Scientist: The target is antibiotic biosynthesis monooxygenase from Flavobacterium.

Target sequence: MNVNLTAIIKSHPGKEDALKQILFELVKGSRTEEACLQYDLHQVADEPNIFIFHEIWRSAAELEAHGQTPHIVKFIKDSETILLEPVKVYITNKIA

Starting minibinder: SIEEAVEKAREKAKALAENGIIPEDKVPLVITYKAMASKDKKISKQAKNFMGPIYKYSLKQIGMTVEEFEKKLREKFKENADKIKEIVPDGLFQ

Folding the sequences together gives this model.
Amino acid sequence: MNVNLTAIIKSHPGKEDALKQILFELVKGSRTEEACLQYDLHQVADEPNIFIFHEIWRSAAELEAHGQTPHIVKFIKDSETILLEPVKVYITNKIA
Amino acid sequence: SIEEAVEKAREKAKALAENGIIPEDKVPLVITYKAMASKDKKISKQAKNFMGPIYKYSLKQIGMTVEEFEKKLREKFKENADKIKEIVPDGLFQ
Repeated sequence: MNVNLTAIIKSHPGKEDALKQILFELVKGSRTEEACLQYDLHQVADEPNIFIFHEIWRSAAELEAHGQTPHIVKFIKDSETILLEPVKVYITNKIA
Repeated sequence: SIEEAVEKAREKAKALAENGIIPEDKVPLVITYKAMASKDKKISKQAKNFMGPIYKYSLKQIGMTVEEFEKKLREKFKENADKIKEIVPDGLFQ
């Protein structure tokens, strides 16, 4: 059963361009995974330090494996001093 | 670094699976468990923040709580302590 995931990622003010570049690399890596059915990155229009992912994964097991891929662990390392708060992850059900 | 911690956790989890101590399909969950259980507080916090919510969700999908899974893992590690020393002479945890 597909897994829908929304993630909200916020940089410190003034760090949004650095975060954006890190997220572009994350997108490139994540989209190489066969289980990755959707990996869309958005920037909040009037709050440019806030980024939102809309993701669909083929299975919960493959999403678990995604969390420890080289591109995810690189993102965790590179973003350590840039993030204002921990990434917020919401696993959702599509209801409309 | 969390990169090194995850890679060492992966090597050790794969060795446990190859030796029948854990099922192969549980290797990703064990990698996350080991990363979150890191003795380096910075690495443990990074792993818990990033990997924890998905880990909890994945366990729920196979009918398990985090507490149940980790208790069973610790019991399995205790029961196989001598064999694990042979397989992973550096120890399971960093």

All structures and binding changes here are computed predictions, not laboratory measurements.

What happens with binder mutations p.Ser44Val, p.Ile54Tyr and p.Tyr57Arg?

Colleague: Predicted affinity falls sharply. Ser44 has no stable contact, but Ile54 rests against target Leu5 and Leu63, and Tyr57 against target Val3, Ala60 and Ile91. Arginine may suit that nonpolar patch poorly, though the mutant has no reliable pose and no single mutation can be blamed.

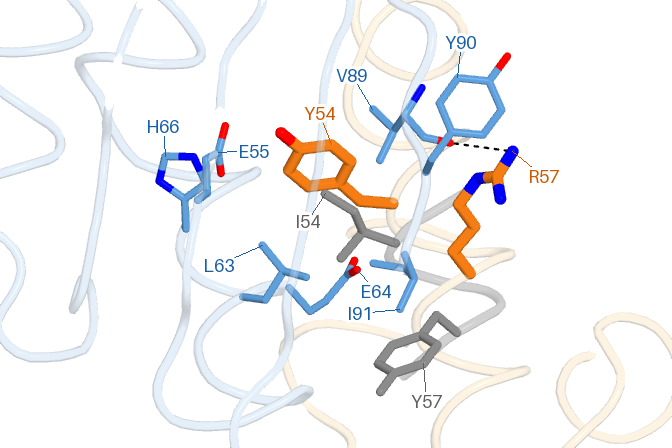
Binder p.Ile54Tyr and p.Tyr57Arg near target Leu63, Val89 and Ile91, with old side chains gray, new ones orange and target residues blue. Throughout, dashed lines are the polar contacts of just the one model drawn; some don't hold up in repeat predictions, and the text doesn't count them.

Scientist: What about p.Ile31Ser on the starting design?

Colleague: Computed binding goes down a long way. In the binder's second helix, packing against target Gln68 gives way to a hydrogen bond, which apparently cannot replace the larger side chain's cover.

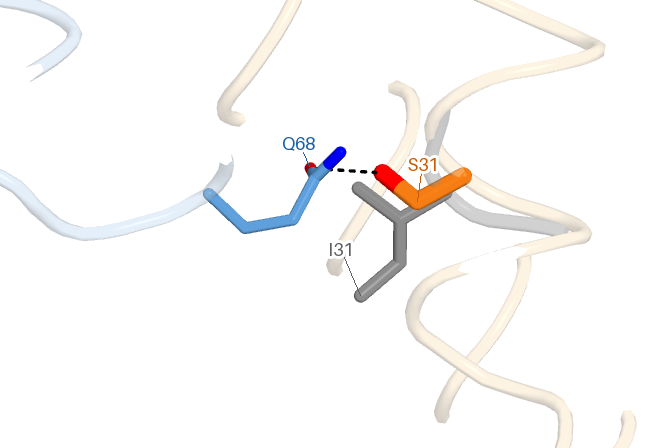
Binder p.Ile31Ser beside target Gln68.

Scientist: And p.Glu3Arg, p.Arg10Trp and p.Leu29Lys together?

Colleague: That is a much poorer predicted binder, with no dependable placement. Originally, Glu3 forms a salt bridge with target Lys77, Arg10 hydrogen-bonds to the backbone of target Gln68, and Leu29 lies against target Glu64. Disturbing any of these could matter.

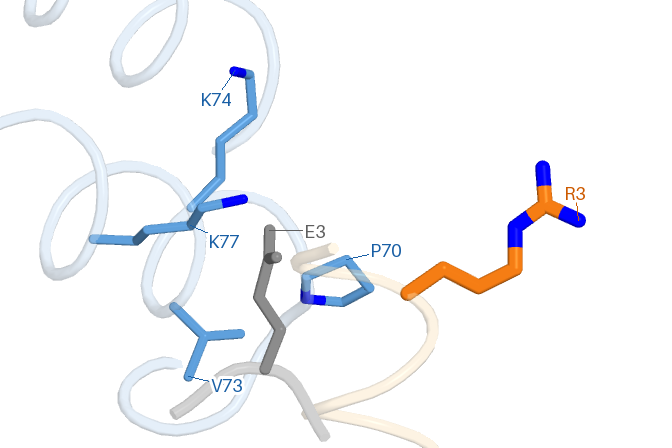
Binder p.Glu3Arg overlaid on the earlier pose, near target Val73, Lys74 and Lys77.

Scientist: How do p.Glu3Lys, p.Arg10Ile and p.Pro28Glu fare?

Colleague: Predicted binding is greatly reduced, and the pose is uncertain. Neither new side chain in the first helix can make its predecessor's polar contact, while replacing Pro28 might disturb its backbone hydrogen bond to target Gln68.

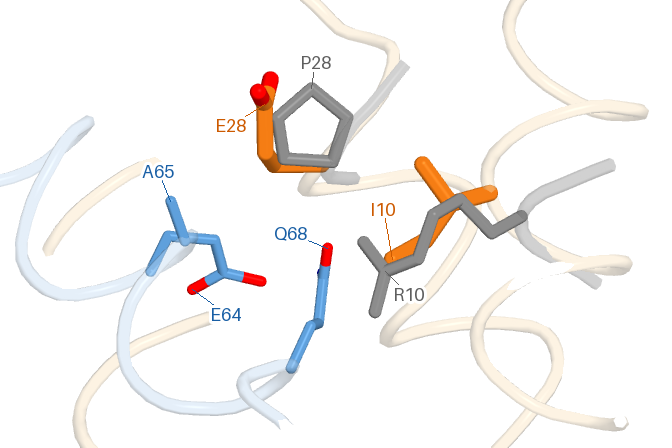
Binder p.Pro28Glu and p.Arg10Ile near target Glu64, Ala65 and Gln68.

Scientist: What does p.Glu3Arg do alone?

Colleague: It is expected to hurt badly. Arginine still touches target Val73, but the salt bridge to target Lys77 disappears, and contacts gained elsewhere do not compensate. A positive charge probably sits poorly beside that lysine.

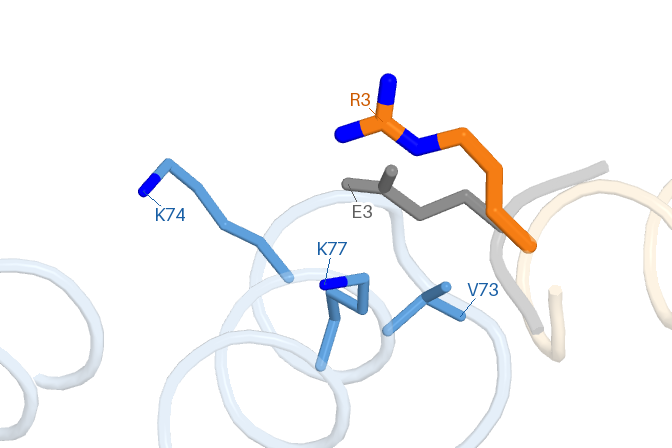
Binder p.Glu3Arg with target Val73, Lys74 and Lys77.

Scientist: What about p.Lys34Leu, p.Phe50Asn and p.Ile54Tyr?

Colleague: Predicted affinity rises, making this the best design so far. In the third helix, Tyr54 keeps the contacts with target Leu5 and Leu63 and also reaches target Glu64, Gly67 and Val89. Asn50 retains only target Ile76 from phenylalanine's hydrophobic patch, and position 34 makes no lasting contact either way. Binder Gln46 gains a hydrogen bond to target Glu80, while binder Tyr55 and Ser58 lose theirs. The ring's reach plausibly helps, but this mutant cannot separate the three mutations.

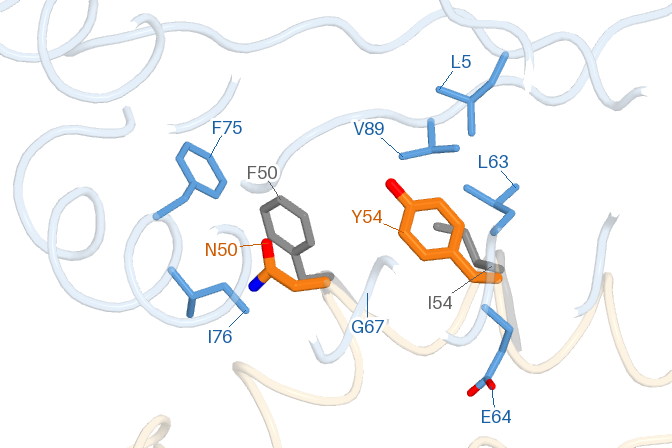
Binder p.Ile54Tyr and p.Phe50Asn among target Leu5, Leu63, Ile76 and Val89.

Scientist: Keeping those, what if we add p.Glu3Gln, p.Ile31Met and p.Thr32Ser?

Colleague: Computed binding goes down. Met31 still meets target Gln68, and Ser32 preserves the hydrogen bonds to target Glu64 and Gln68. Neutral Gln3 loses the salt bridge, however, and binder Pro28 loses contact with target Ala65. The missing charge is a plausible contributor.

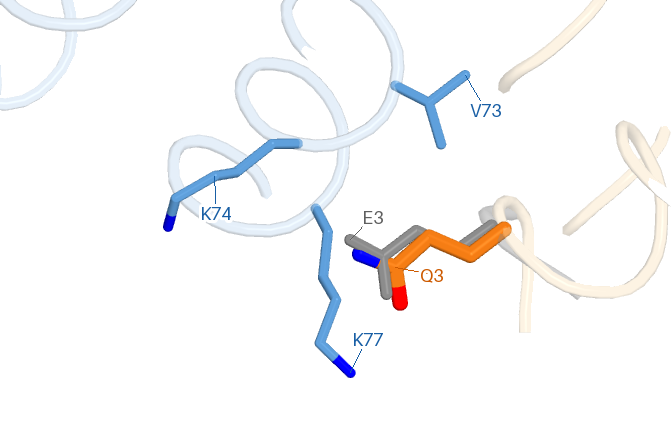
Binder p.Glu3Gln near target Val73, Lys74 and Lys77.

Scientist: And p.Ser58Ala?

Colleague: Predicted binding is improved, so alanine joins the best design so far. Both residues sit against target Glu64, so the contacts do not explain the gain. Serine had already lost its hydrogen bond to the backbone of target Ala60, and alanine may stabilize the third helix or avoid burying an unpaired hydroxyl.

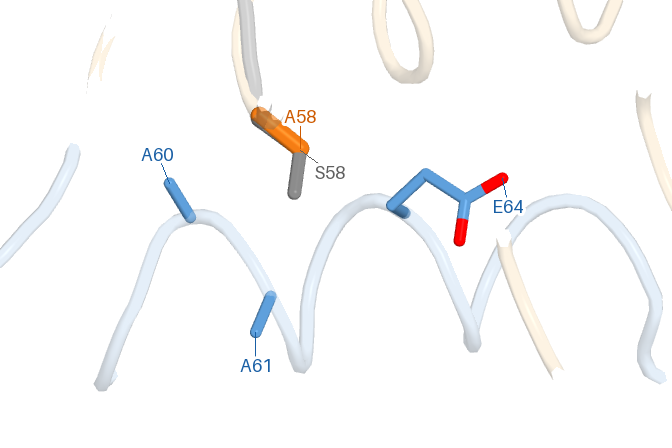
Binder p.Ser58Ala beside target Ala60, Ala61 and Glu64.

Scientist: On that background, what does p.Pro28Arg do?

Colleague: Predicted affinity falls steeply. Arginine keeps proline's contacts and adds a salt bridge to target Glu64, but binder Thr32 loses its hydrogen bond to that glutamate, and binder Tyr54 loses contact with it and with target Val89. The new pairing seems to disrupt a more useful arrangement.

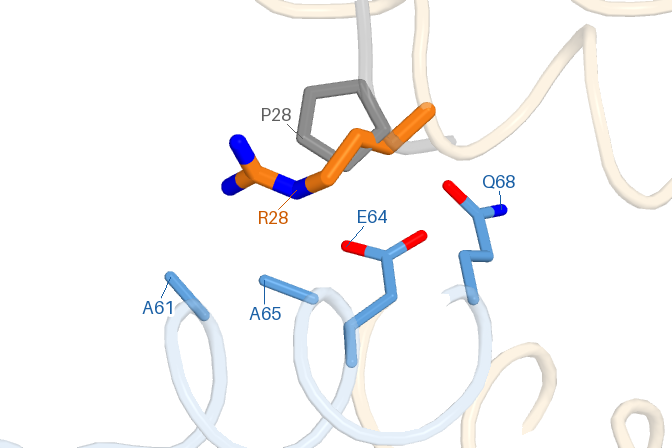
Binder p.Pro28Arg with target Glu64, Ala65 and Gln68.

Scientist: How about p.Leu29Met?

Colleague: It makes a far poorer predicted binder. Leucine nestles against target Glu64, whereas methionine only grazes it. The branched, less flexible side chain may fit there better.

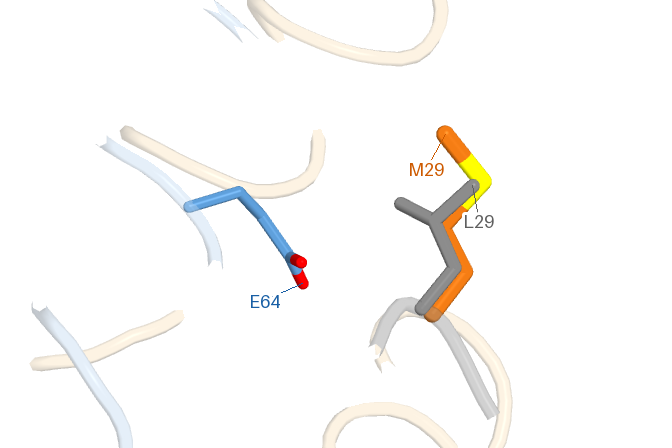
Binder p.Leu29Met beside target Glu64.

Scientist: What comes of p.Thr32Asn, p.Met51His and p.Ala58Met?

Colleague: Computed binding drops heavily, leaving no trustworthy pose. Beforehand, Thr32 hydrogen-bonds to target Glu64 and Gln68, Met51 just brushes target Gly67, Val73 and Ile76, and Ala58 touches target Glu64. Broken hydrogen bonds or crowding could be responsible.

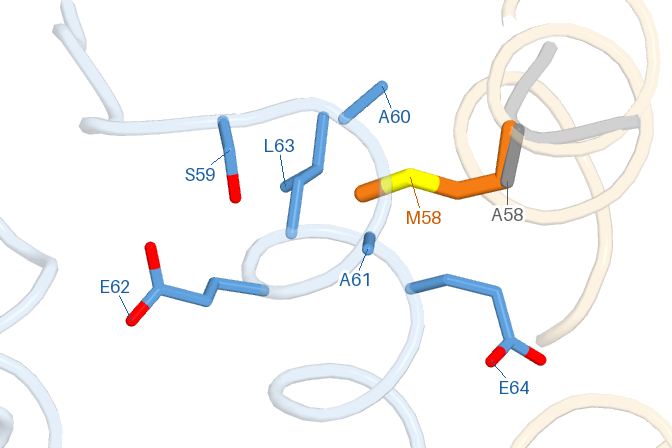
Binder p.Ala58Met overlaid on the earlier pose, near target Ala60, Ala61 and Glu64.

Scientist: What about the reversion p.Tyr54Ile?

Colleague: Predicted binding is reduced. Isoleucine holds on to target Leu5, Leu63 and Glu64 but misses target Gly67 and Val89. This isolates a benefit from tyrosine, probably its broader reach.

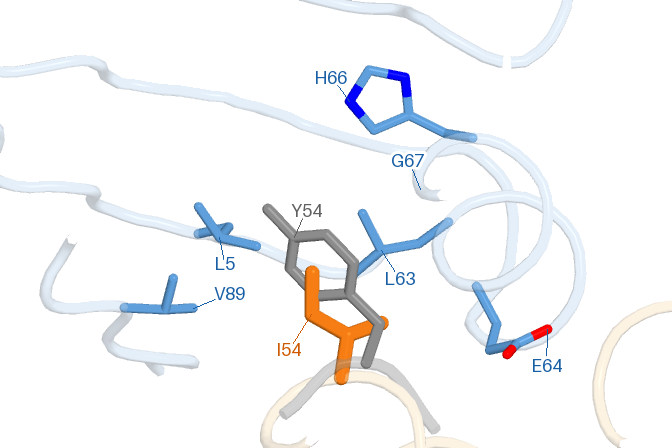
Binder p.Tyr54Ile among target Leu5, Leu63, Gly67 and Val89.

Scientist: And p.Tyr54Phe?

Colleague: Predicted binding is essentially unchanged. Phenylalanine touches the same target residues, suggesting that the ring matters more than the hydroxyl. Tyrosine stays.

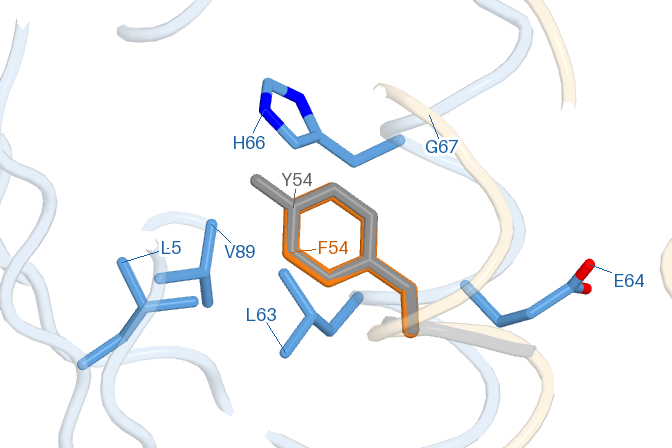
Binder p.Tyr54Phe among target Leu5, Leu63, Gly67 and Val89.

Scientist: How does p.Ala58Phe fare?

Colleague: It is expected to hurt. The ring adds target Ala60 and Ala61 to the existing contact with target Glu64, so lost contact is not the explanation. Perhaps its bulk keeps the helix from settling comfortably.

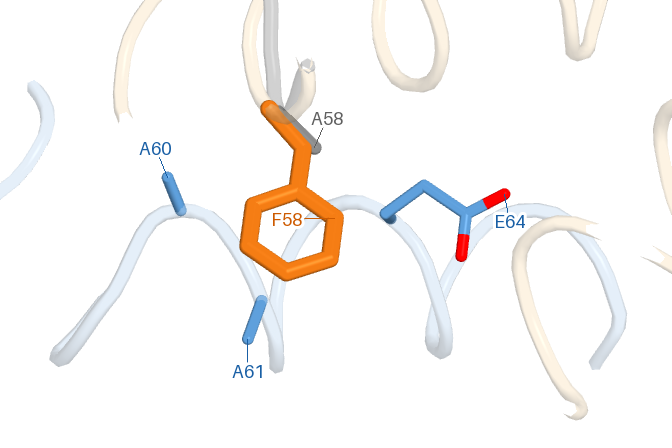
Binder p.Ala58Phe beside target Ala60, Ala61 and Glu64.

Scientist: What does p.Leu29Trp do?

Colleague: Predicted affinity falls a great deal. Tryptophan extends beyond target Glu64 to target Ala60 and Ala61, and binder Pro28 and Tyr55 gain contacts with that glutamate. Meanwhile, binder Tyr54 loses target Glu64 and Gly67, and binder Tyr57 loses target Ala60. The large ring may displace those aromatic anchors.

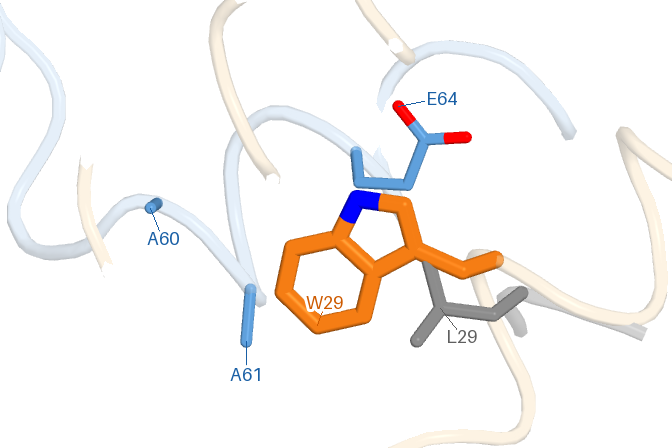
Binder p.Leu29Trp near target Ala60, Ala61 and Glu64.

Scientist: And p.Asn50Asp, p.Met51Asp and p.Gln61Arg?

Colleague: Computed binding goes down sharply, and the mutant cannot be placed reliably. Asn50 previously touches target Ile76, Met51 skims the same region, and Gln61 meets target Ala60. Charges beside these nonpolar residues may be costly to strip of water, though their effects cannot be separated.

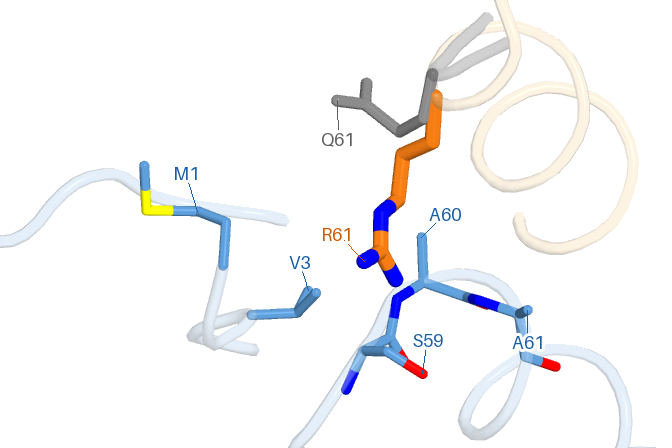
Binder p.Gln61Arg overlaid on the earlier pose, near target Val3, Ser59 and Ala60.

Scientist: Which design is best overall?

Colleague: The one carrying p.Lys34Leu, p.Phe50Asn, p.Ile54Tyr and p.Ser58Ala. It is a far better predicted binder than the start, with a confidently modelled interface.

Its sequence: SIEEAVEKAREKAKALAENGIIPEDKVPLVITYLAMASKDKKISKQAKNNMGPYYKYALKQIGMTVEEFEKKLREKFKENADKIKEIVPDGLFQ

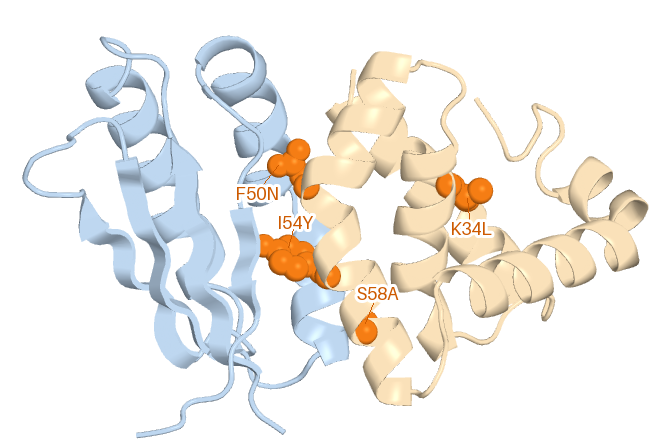
The final complex, with the target pale blue, the binder pale orange and side chains that differ from the start as orange spheres.

Scientist: So what does this target want from a binder?

Colleague: The predictions favor an aromatic ring, tyrosine or phenylalanine, at binder position 54 to span target Leu5, Leu63, Gly67 and Val89, with a small alanine at binder position 58. They favor a negative charge at binder position 3, facing target Lys77. Around target Glu64 and Gln68, they prefer binder Pro28 and the branched, nonpolar Leu29 and Ile31.

Binder Arg10 and Thr32 supply hydrogen bonds, and binder Tyr57 covers a hydrophobic patch. All three look worth keeping, though they change only in combined mutants.

The predictions argue against a positive charge at binder position 3, a small polar residue at 31, bulky rings at 29 or 58 and, less certainly, charges against the target's nonpolar patches. They also disfavor extra contacts around target Glu64 that come at the expense of binder Tyr54's packing.